Engineer: The target is an NrdH-like glutaredoxin: MLYEPLMTVYTKPADAVPVCQQCNATKRKLDQLQKDGKLAMYVSIDVTDPANAHVLEMLEARGVRQTPYVIVTQEKGGEGTTELDAWGGYIPDKLVEWAR

The starting nanobody, our first reference, is: EVQLVESGGGLVQPGGSLRLSCAASDYTVSTNPNGWYRQAPGKGREFVAAIQDSGSTNYADSVKGRFTISRDNSKNTVYLQMNSLRAEDTAVYYCAAYAGGIPARRYWGQGTQVTVSS

How does it sit?

Analyst: All structures and binding effects here are computed, not measured. The binder's Pro33 and Tyr98 rest on target Met41 and Val43, while CDR2 hydrogen-bonds to target Gln34 and the backbones of Ala40 and Tyr42. In CDR3, Ile102 lies against target Tyr10, Val55, Met58 and Leu59.

Engineer: Take p.Pro33Gly, p.Tyr98Phe and p.Gly101Asn. The first two sites share target Met41 and Val43; the glycine's backbone bonds to target Tyr10. Bad news for binding?

Analyst: No, the prediction is neutral, so the reference stays. Binder Phe98 and Asn101 preserve the old contacts, while Gly33 only grazes target Met41. The tyrosine hydroxyl looks dispensable.

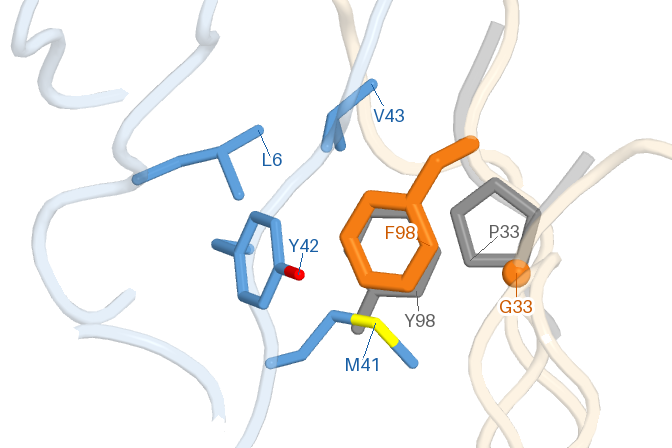
Swaps p.Tyr98Phe and p.Pro33Gly, old side chains gray and new orange, with target Leu6, Met41 and Val43 in blue. Only one of the repeated predictions is pictured each time, with dashes for its possible hydrogen bonds; the discussion ignores those that don't recur across predictions.

Engineer: Binder Gln52 bonds to target Gln34 and Tyr42, and binder Pro103 touches target Thr73. Your verdict on p.Gln52His with p.Pro103Ser?

Analyst: A predicted hindrance. Histidine stays in contact but makes neither hydrogen bond, and serine leaves target Thr73. Binder Ile102 also loses target Tyr10 and Leu59, perhaps because proline shapes the loop.

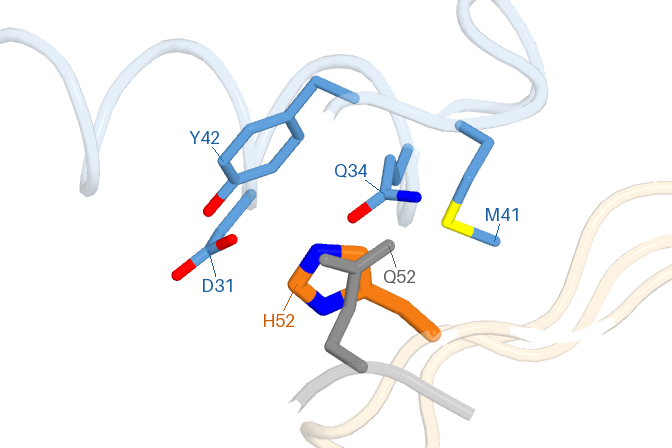
Swap p.Gln52His beside target Gln34, Met41 and Tyr42.

Engineer: Is p.Pro103Trp with p.Arg106Tyr predicted to bind more strongly? The proline meets target Thr73, the arginine target Tyr3 and Glu75.

Analyst: No, it is predicted to bind more weakly. Tryptophan finds no lasting partner, and tyrosine touches target Leu6 and Glu75 without the arginine's backbone bond. The loop again loses target Tyr10 and Leu59, consistent with a structural role for proline.

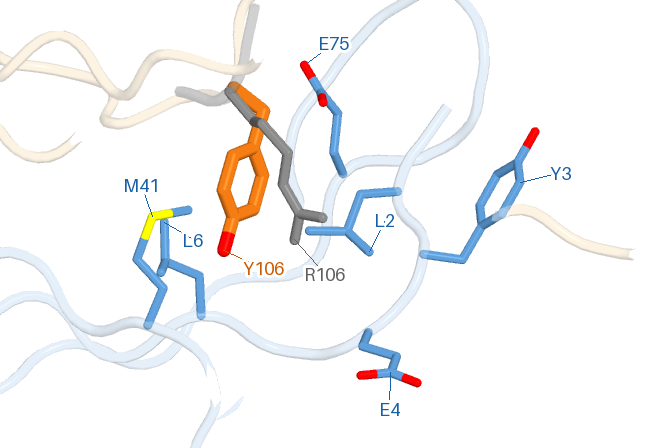
Swap p.Arg106Tyr near target Tyr3, Leu6 and Glu75.

Engineer: Is binding worse after p.Gly35Ser, p.Tyr98Arg and p.Pro103Phe? On the target, the glycine grazes Met41, the tyrosine covers Leu6, Met41 and Val43, and the proline meets Thr73.

Analyst: Yes, far worse in the prediction, with no reliable placement to inspect. Putting a charge against that hydrophobic patch may contribute.

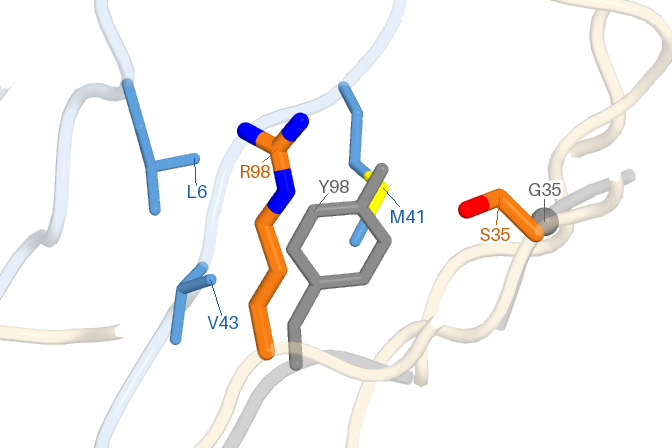
Swaps p.Tyr98Arg and p.Gly35Ser with target Leu6, Met41 and Val43.

Engineer: Are p.Gly35Asp and p.Gly101Pro bad news? One glycine skims target Met41; the other bonds to target Tyr10.

Analyst: Yes, predicted binding suffers badly. The pose is uncertain, so contacts cannot explain it, though burying aspartate could be costly.

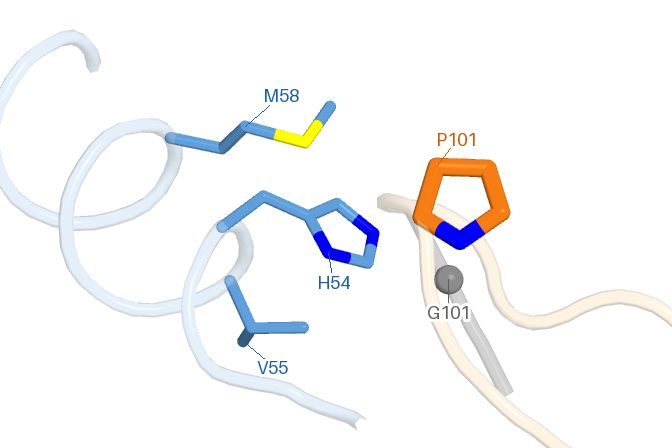
Swap p.Gly101Pro with target His54, Val55 and Met58.

Engineer: Help, hindrance or neither: p.Pro103Val, p.Ala104Val and p.Arg106Tyr? Their present target partners are Thr73, Thr8, and Tyr3 plus Glu75, respectively.

Analyst: A hindrance, as modelled. Binder Val104 adds target Leu6 and Val43, and the tyrosine bonds to target Glu4's backbone. Yet binder Ile102 again loses target Tyr10 and Leu59, which may outweigh those gains.

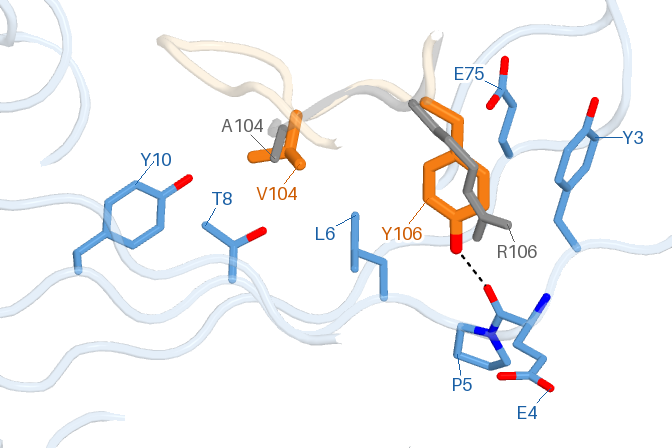
Swaps p.Arg106Tyr and p.Ala104Val among target Glu4, Leu6, Thr8 and Glu75.

Engineer: Should p.Tyr98Met, p.Gly101Trp and p.Ala104Met bind more strongly? They replace residues touching the target's Met41 patch, Tyr10 and Thr8.

Analyst: No, predicted binding is comparable, and we keep the starting design. Binder Met98 covers the same patch, suggesting it needs no ring. Tryptophan trades the bond to target Tyr10 for contact with His54 and Met58, and binder Met104 reaches as far as target Ile45. The extra contact brings no net benefit.

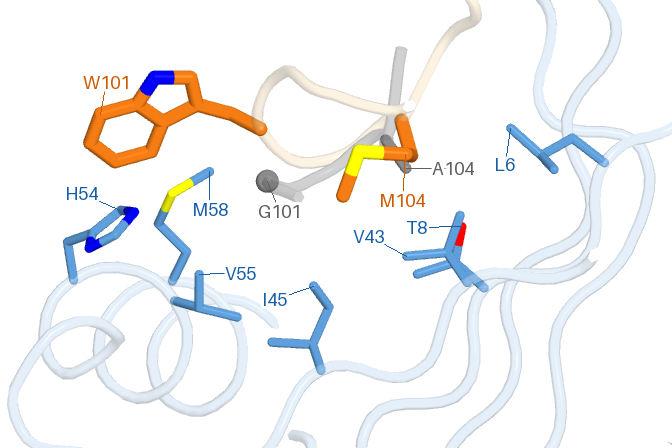
Swaps p.Ala104Met and p.Gly101Trp near target Thr8, Ile45, His54 and Met58.

Engineer: Do p.Gly35Arg, p.Gly100Phe and p.Gly101Ser make a worse binder? The first two glycines brush target Met41 and Ile45; the third bonds to target Tyr10.

Analyst: Yes, computed binding is far worse, and no trustworthy pose emerges. Every variant replacing binder Gly35 so far fares badly, hinting at limited room, but none isolates it.

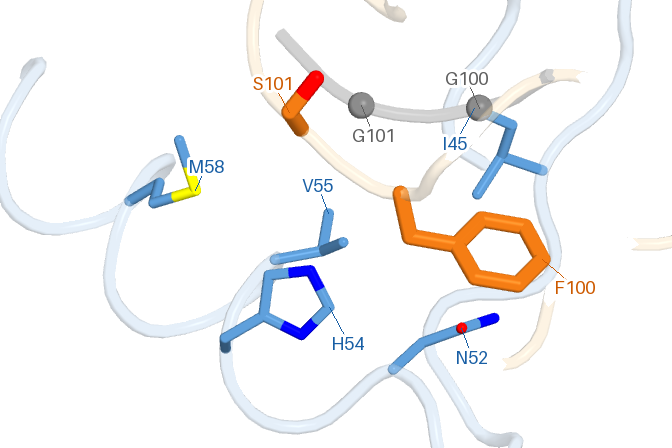
Swaps p.Gly100Phe and p.Gly101Ser with target Ile45, Asn52 and His54.

Engineer: Your verdict on p.Asp53Gly with p.Ala104Gly? The aspartate hardly reaches target Ser44, and the alanine sits on target Thr8.

Analyst: Neither help nor hindrance is predicted, so neither is kept. The new glycines make little or no contact. The loop loses target Tyr10 but picks up target His54 and Ile71, which may compensate.

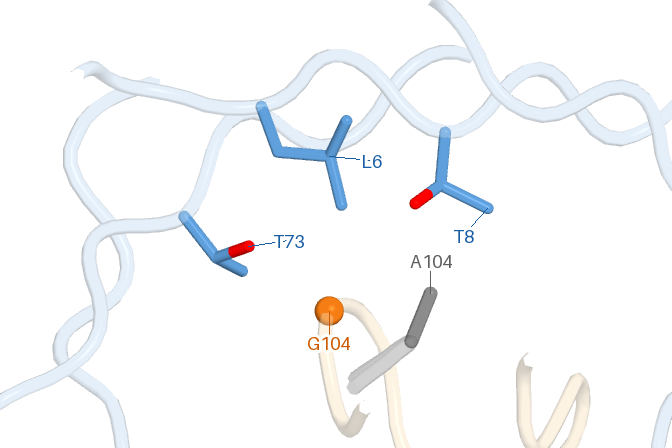
Swap p.Ala104Gly beside target Leu6, Thr8 and Thr73.

Engineer: Real talk, is p.Gly35Ile with p.Arg106Tyr bad news? The glycine just reaches target Met41; the arginine lies against target Tyr3 and Glu75.

Analyst: Yes, modelled binding suffers. Isoleucine presses on target Met41 and tyrosine on target Leu6, but the binder shifts, and its Tyr98 loses target Met41. Bulk at binder position 35 may displace existing packing.

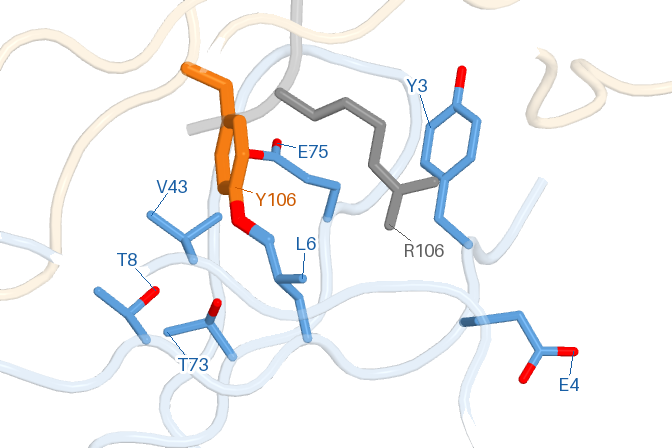
Swap p.Arg106Tyr among target Tyr3, Leu6, Val43 and Glu75.

Engineer: Is p.Gly100Tyr with p.Ile102Val predicted to bind more strongly? The glycine grazes target Ile45; the isoleucine contacts target Tyr10, Val55, Met58 and Leu59.

Analyst: Yes, it is predicted to bind more strongly and becomes the reference. Tyrosine covers target Val43, Ile45 and Asn52 and bonds to Ser44's backbone. Valine retains all the isoleucine's partners except target Val55. Filling unused space with the ring plausibly helps, though the swaps are not separated.

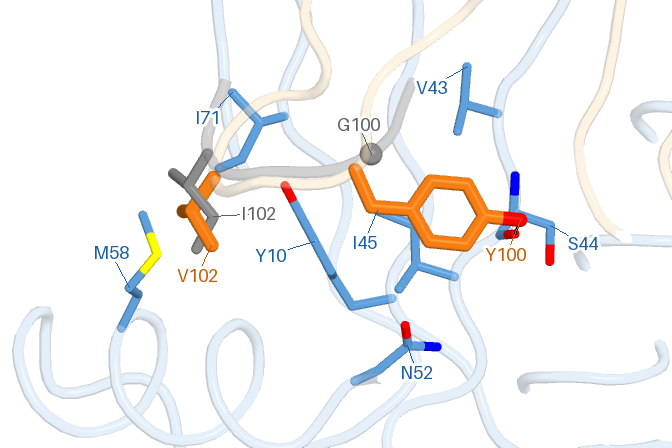
Swaps p.Ile102Val and p.Gly100Tyr with target Tyr10, Val43, Ile45 and Met58.

Engineer: Binder Val102 now rests on target Tyr10, Met58 and Leu59, and binder Arg106 forms salt bridges with target Glu4 and Glu75. Is binding worse after p.Val102Lys and p.Arg106Leu?

Analyst: Yes, it is expected to be far worse. The binder shifts, lysine has no stable partner, and leucine meets target Leu6 and Met41. Lysine's charge probably suits the valine's hydrophobic site poorly, and the lost salt bridges may add to the cost.

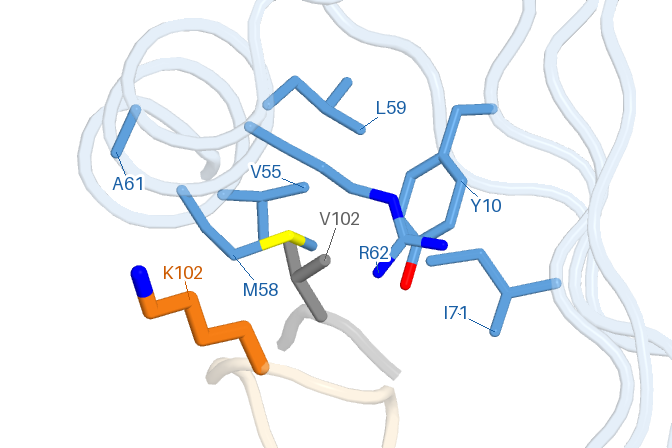
Swap p.Val102Lys near target Tyr10, Met58 and Leu59.

Engineer: Is p.Val102Tyr alone bad news at that same site?

Analyst: Yes, predicted binding falls sharply. Tyrosine touches target Met58 and Ile71 and bonds to Arg62, but abandons target Tyr10 and Leu59. Binder Tyr100 also loses target Val43 and Ser44. The ring seems too large to sit where valine does.

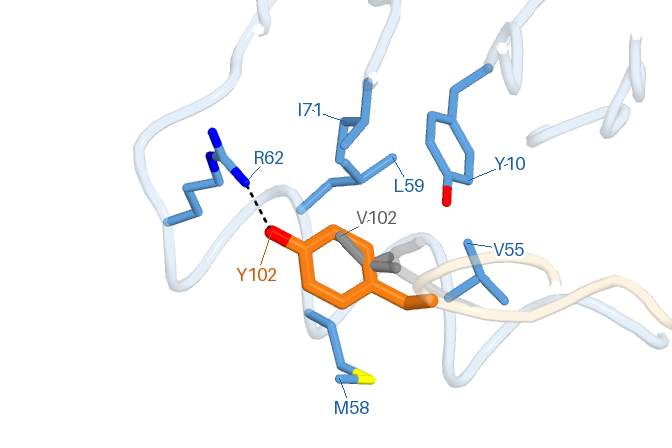
Swap p.Val102Tyr among target Tyr10, Met58, Arg62 and Ile71.

Engineer: Binder Arg105 has no consistent target contact. Your verdict on p.Arg105Thr?

Analyst: A predicted help, so it joins the reference. Threonine has no steady partner either. Binder Asn58 gains a bond to target Gln34, while binder Tyr100 loses its bond to target Ser44. The contacts do not explain the gain.

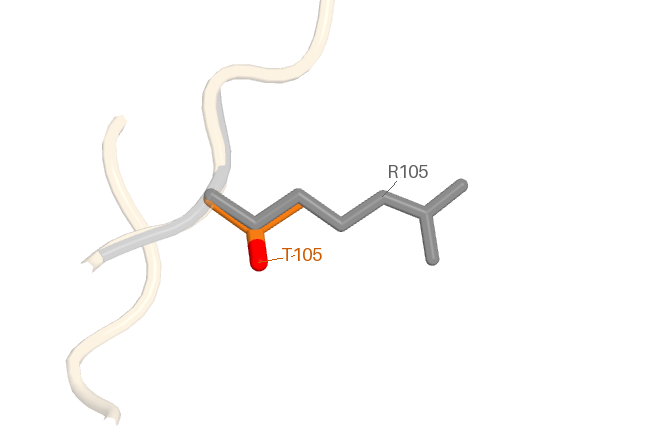
Swap p.Arg105Thr, with no target residue near enough to draw.

Engineer: Binder Tyr98 still covers target Leu6, Met41 and Val43. Is the p.Tyr98Gln variant predicted to bind more strongly?

Analyst: No, the prediction is far weaker binding. Glutamine keeps only target Val43. In this pose, a smaller polar side chain probably leaves the hydrophobic patch poorly covered.

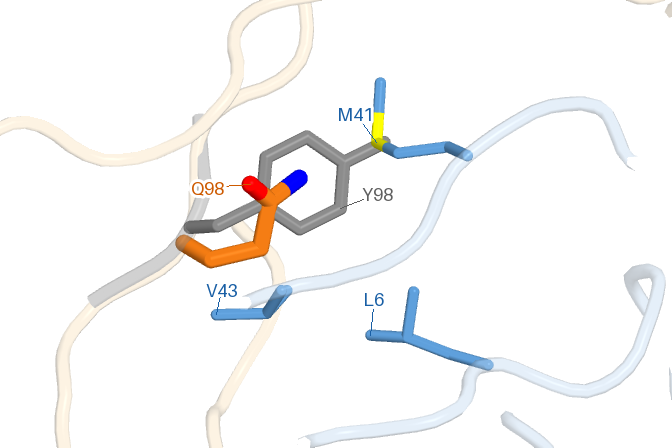
Swap p.Tyr98Gln facing target Leu6, Met41 and Val43.

Engineer: Is p.Val102Tyr with p.Arg106Leu worse than the reference? The valine holds target Tyr10, Met58 and Leu59; the arginine pairs with target Glu75.

Analyst: Yes, modelled binding is far worse, without a dependable pose. That fits the result for p.Val102Tyr alone; the leucine provides no rescue.

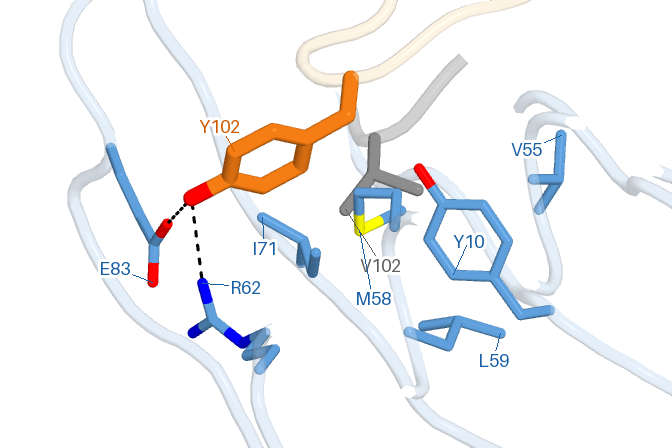
Swap p.Val102Tyr with target Tyr10, Met58, Leu59 and Arg62.

Engineer: Consider p.Gln52Arg, p.Tyr98Gln and p.Arg106Ala. On the target, the old glutamine touches Met41 and bonds to Tyr42's backbone, the tyrosine covers Leu6, Met41 and Val43, and the old arginine pairs with Glu75. Bad news?

Analyst: No, good news: predicted binding rises, and this becomes the reference. The pose shifts, and binder Arg52 forms a salt bridge with target Asp31. Binder Gln98 reaches both target Met41 and Val43, while binder Ala106 and Tyr37 also close around that methionine. Since p.Tyr98Gln alone is strongly unfavorable, its companions probably allow a different seating in which glutamine fits.

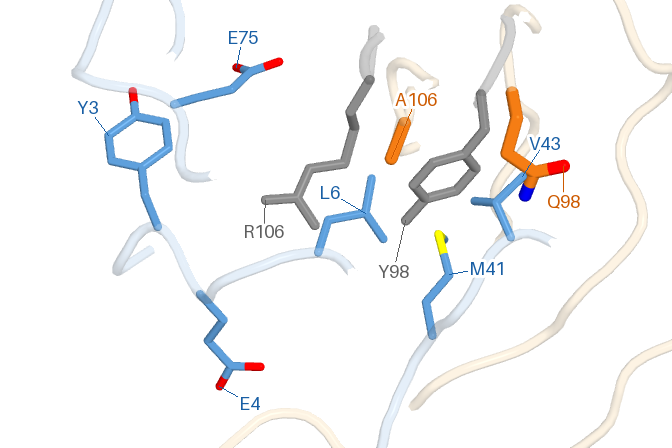
Swaps p.Tyr98Gln and p.Arg106Ala near target Leu6, Met41, Val43 and Glu75.

Engineer: Your verdict on p.Ala96Gly, p.Tyr100Gln and p.Gly101Pro? The alanine skims target Met41, the tyrosine spans target Val43, Ile45 and Asn52, and the glycine bonds to target Tyr10.

Analyst: A large predicted hindrance. Binder Gly96 still only skims, and proline keeps the bond while adding target Ile45, His54 and Val55. But glutamine makes no lasting contact, and binder Val102 loses target Tyr10 and Leu59. Losing packing at both sites is the likely cost.

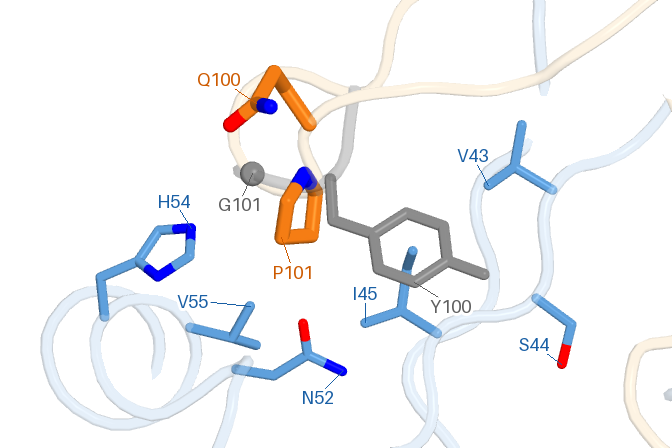
Swaps p.Gly101Pro and p.Tyr100Gln beside target Val43, Ile45, Asn52 and His54.

Engineer: Is binding worse after p.Tyr100Trp, p.Gly101Leu and p.Val102Ser? That stretch runs from target Val43 and Ile45 to Tyr10, Met58 and Leu59.

Analyst: Yes, far worse by prediction, with a placement too uncertain to read. Added bulk and a polar serine at a hydrophobic site could each contribute.

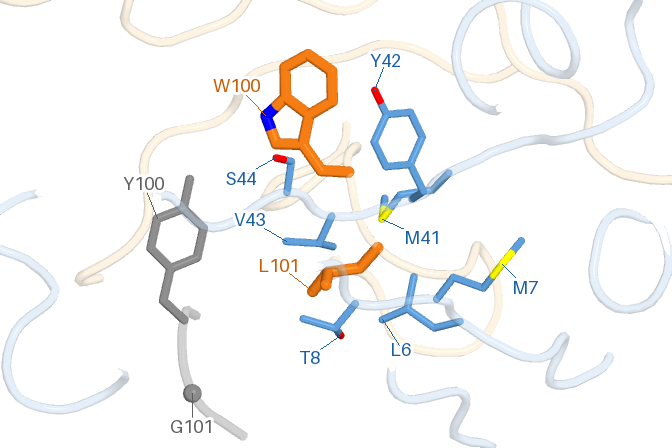
Swaps p.Tyr100Trp and p.Gly101Leu, with the variant laid onto the reference pose and target Leu6, Thr8, Met41 and Val43 drawn.

Engineer: Which design is best overall?

Analyst: The one carrying p.Gln52Arg, p.Tyr98Gln, p.Gly100Tyr, p.Ile102Val, p.Arg105Thr and p.Arg106Ala. It has a confidently modelled interface and is predicted to bind far better than the start: EVQLVESGGGLVQPGGSLRLSCAASDYTVSTNPNGWYRQAPGKGREFVAAIRDSGSTNYADSVKGRFTISRDNSKNTVYLQMNSLRAEDTAVYYCAAQAYGVPATAYWGQGTQVTVSS

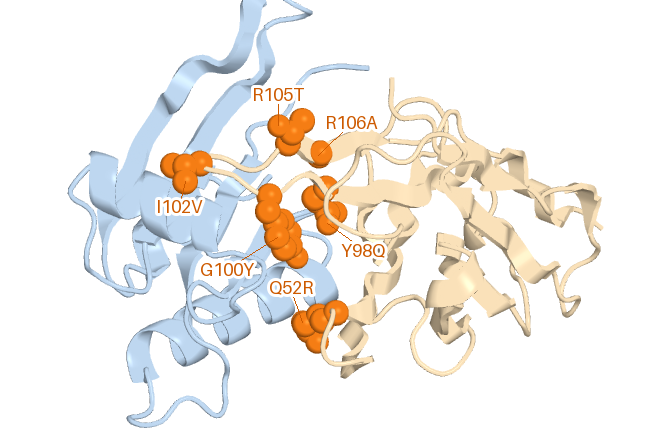
The final complex, target pale blue and binder pale orange, with side chains that differ from the start as orange spheres.

Engineer: What does this target want from a binder?

Analyst: The predictions favor well-fitted cover for its hydrophobic surfaces. That means tyrosine at binder position 100, over target Val43 and Ile45, and a compact branched hydrophobic residue at binder position 102, against target Tyr10, Met58 and Leu59. Alongside them, binder Gly101 and Ala104 offer backbone bonds to target Tyr10 and Thr8. Threonine is preferred to arginine at binder position 105, for unclear reasons.

Target Met41 can be covered in two ways. The starting pose accepts aromatic residues or methionine at binder position 98. The favored, shifted pose uses binder Gln98, Ala106, Tyr37 and Trp108, with binder Arg52 paired to target Asp31.

The predictions argue against large or polar residues at binder position 102, and against glutamine at 98 without its companions. They also favor keeping binder Gly35 and Pro103, though that evidence comes entirely from combined swaps.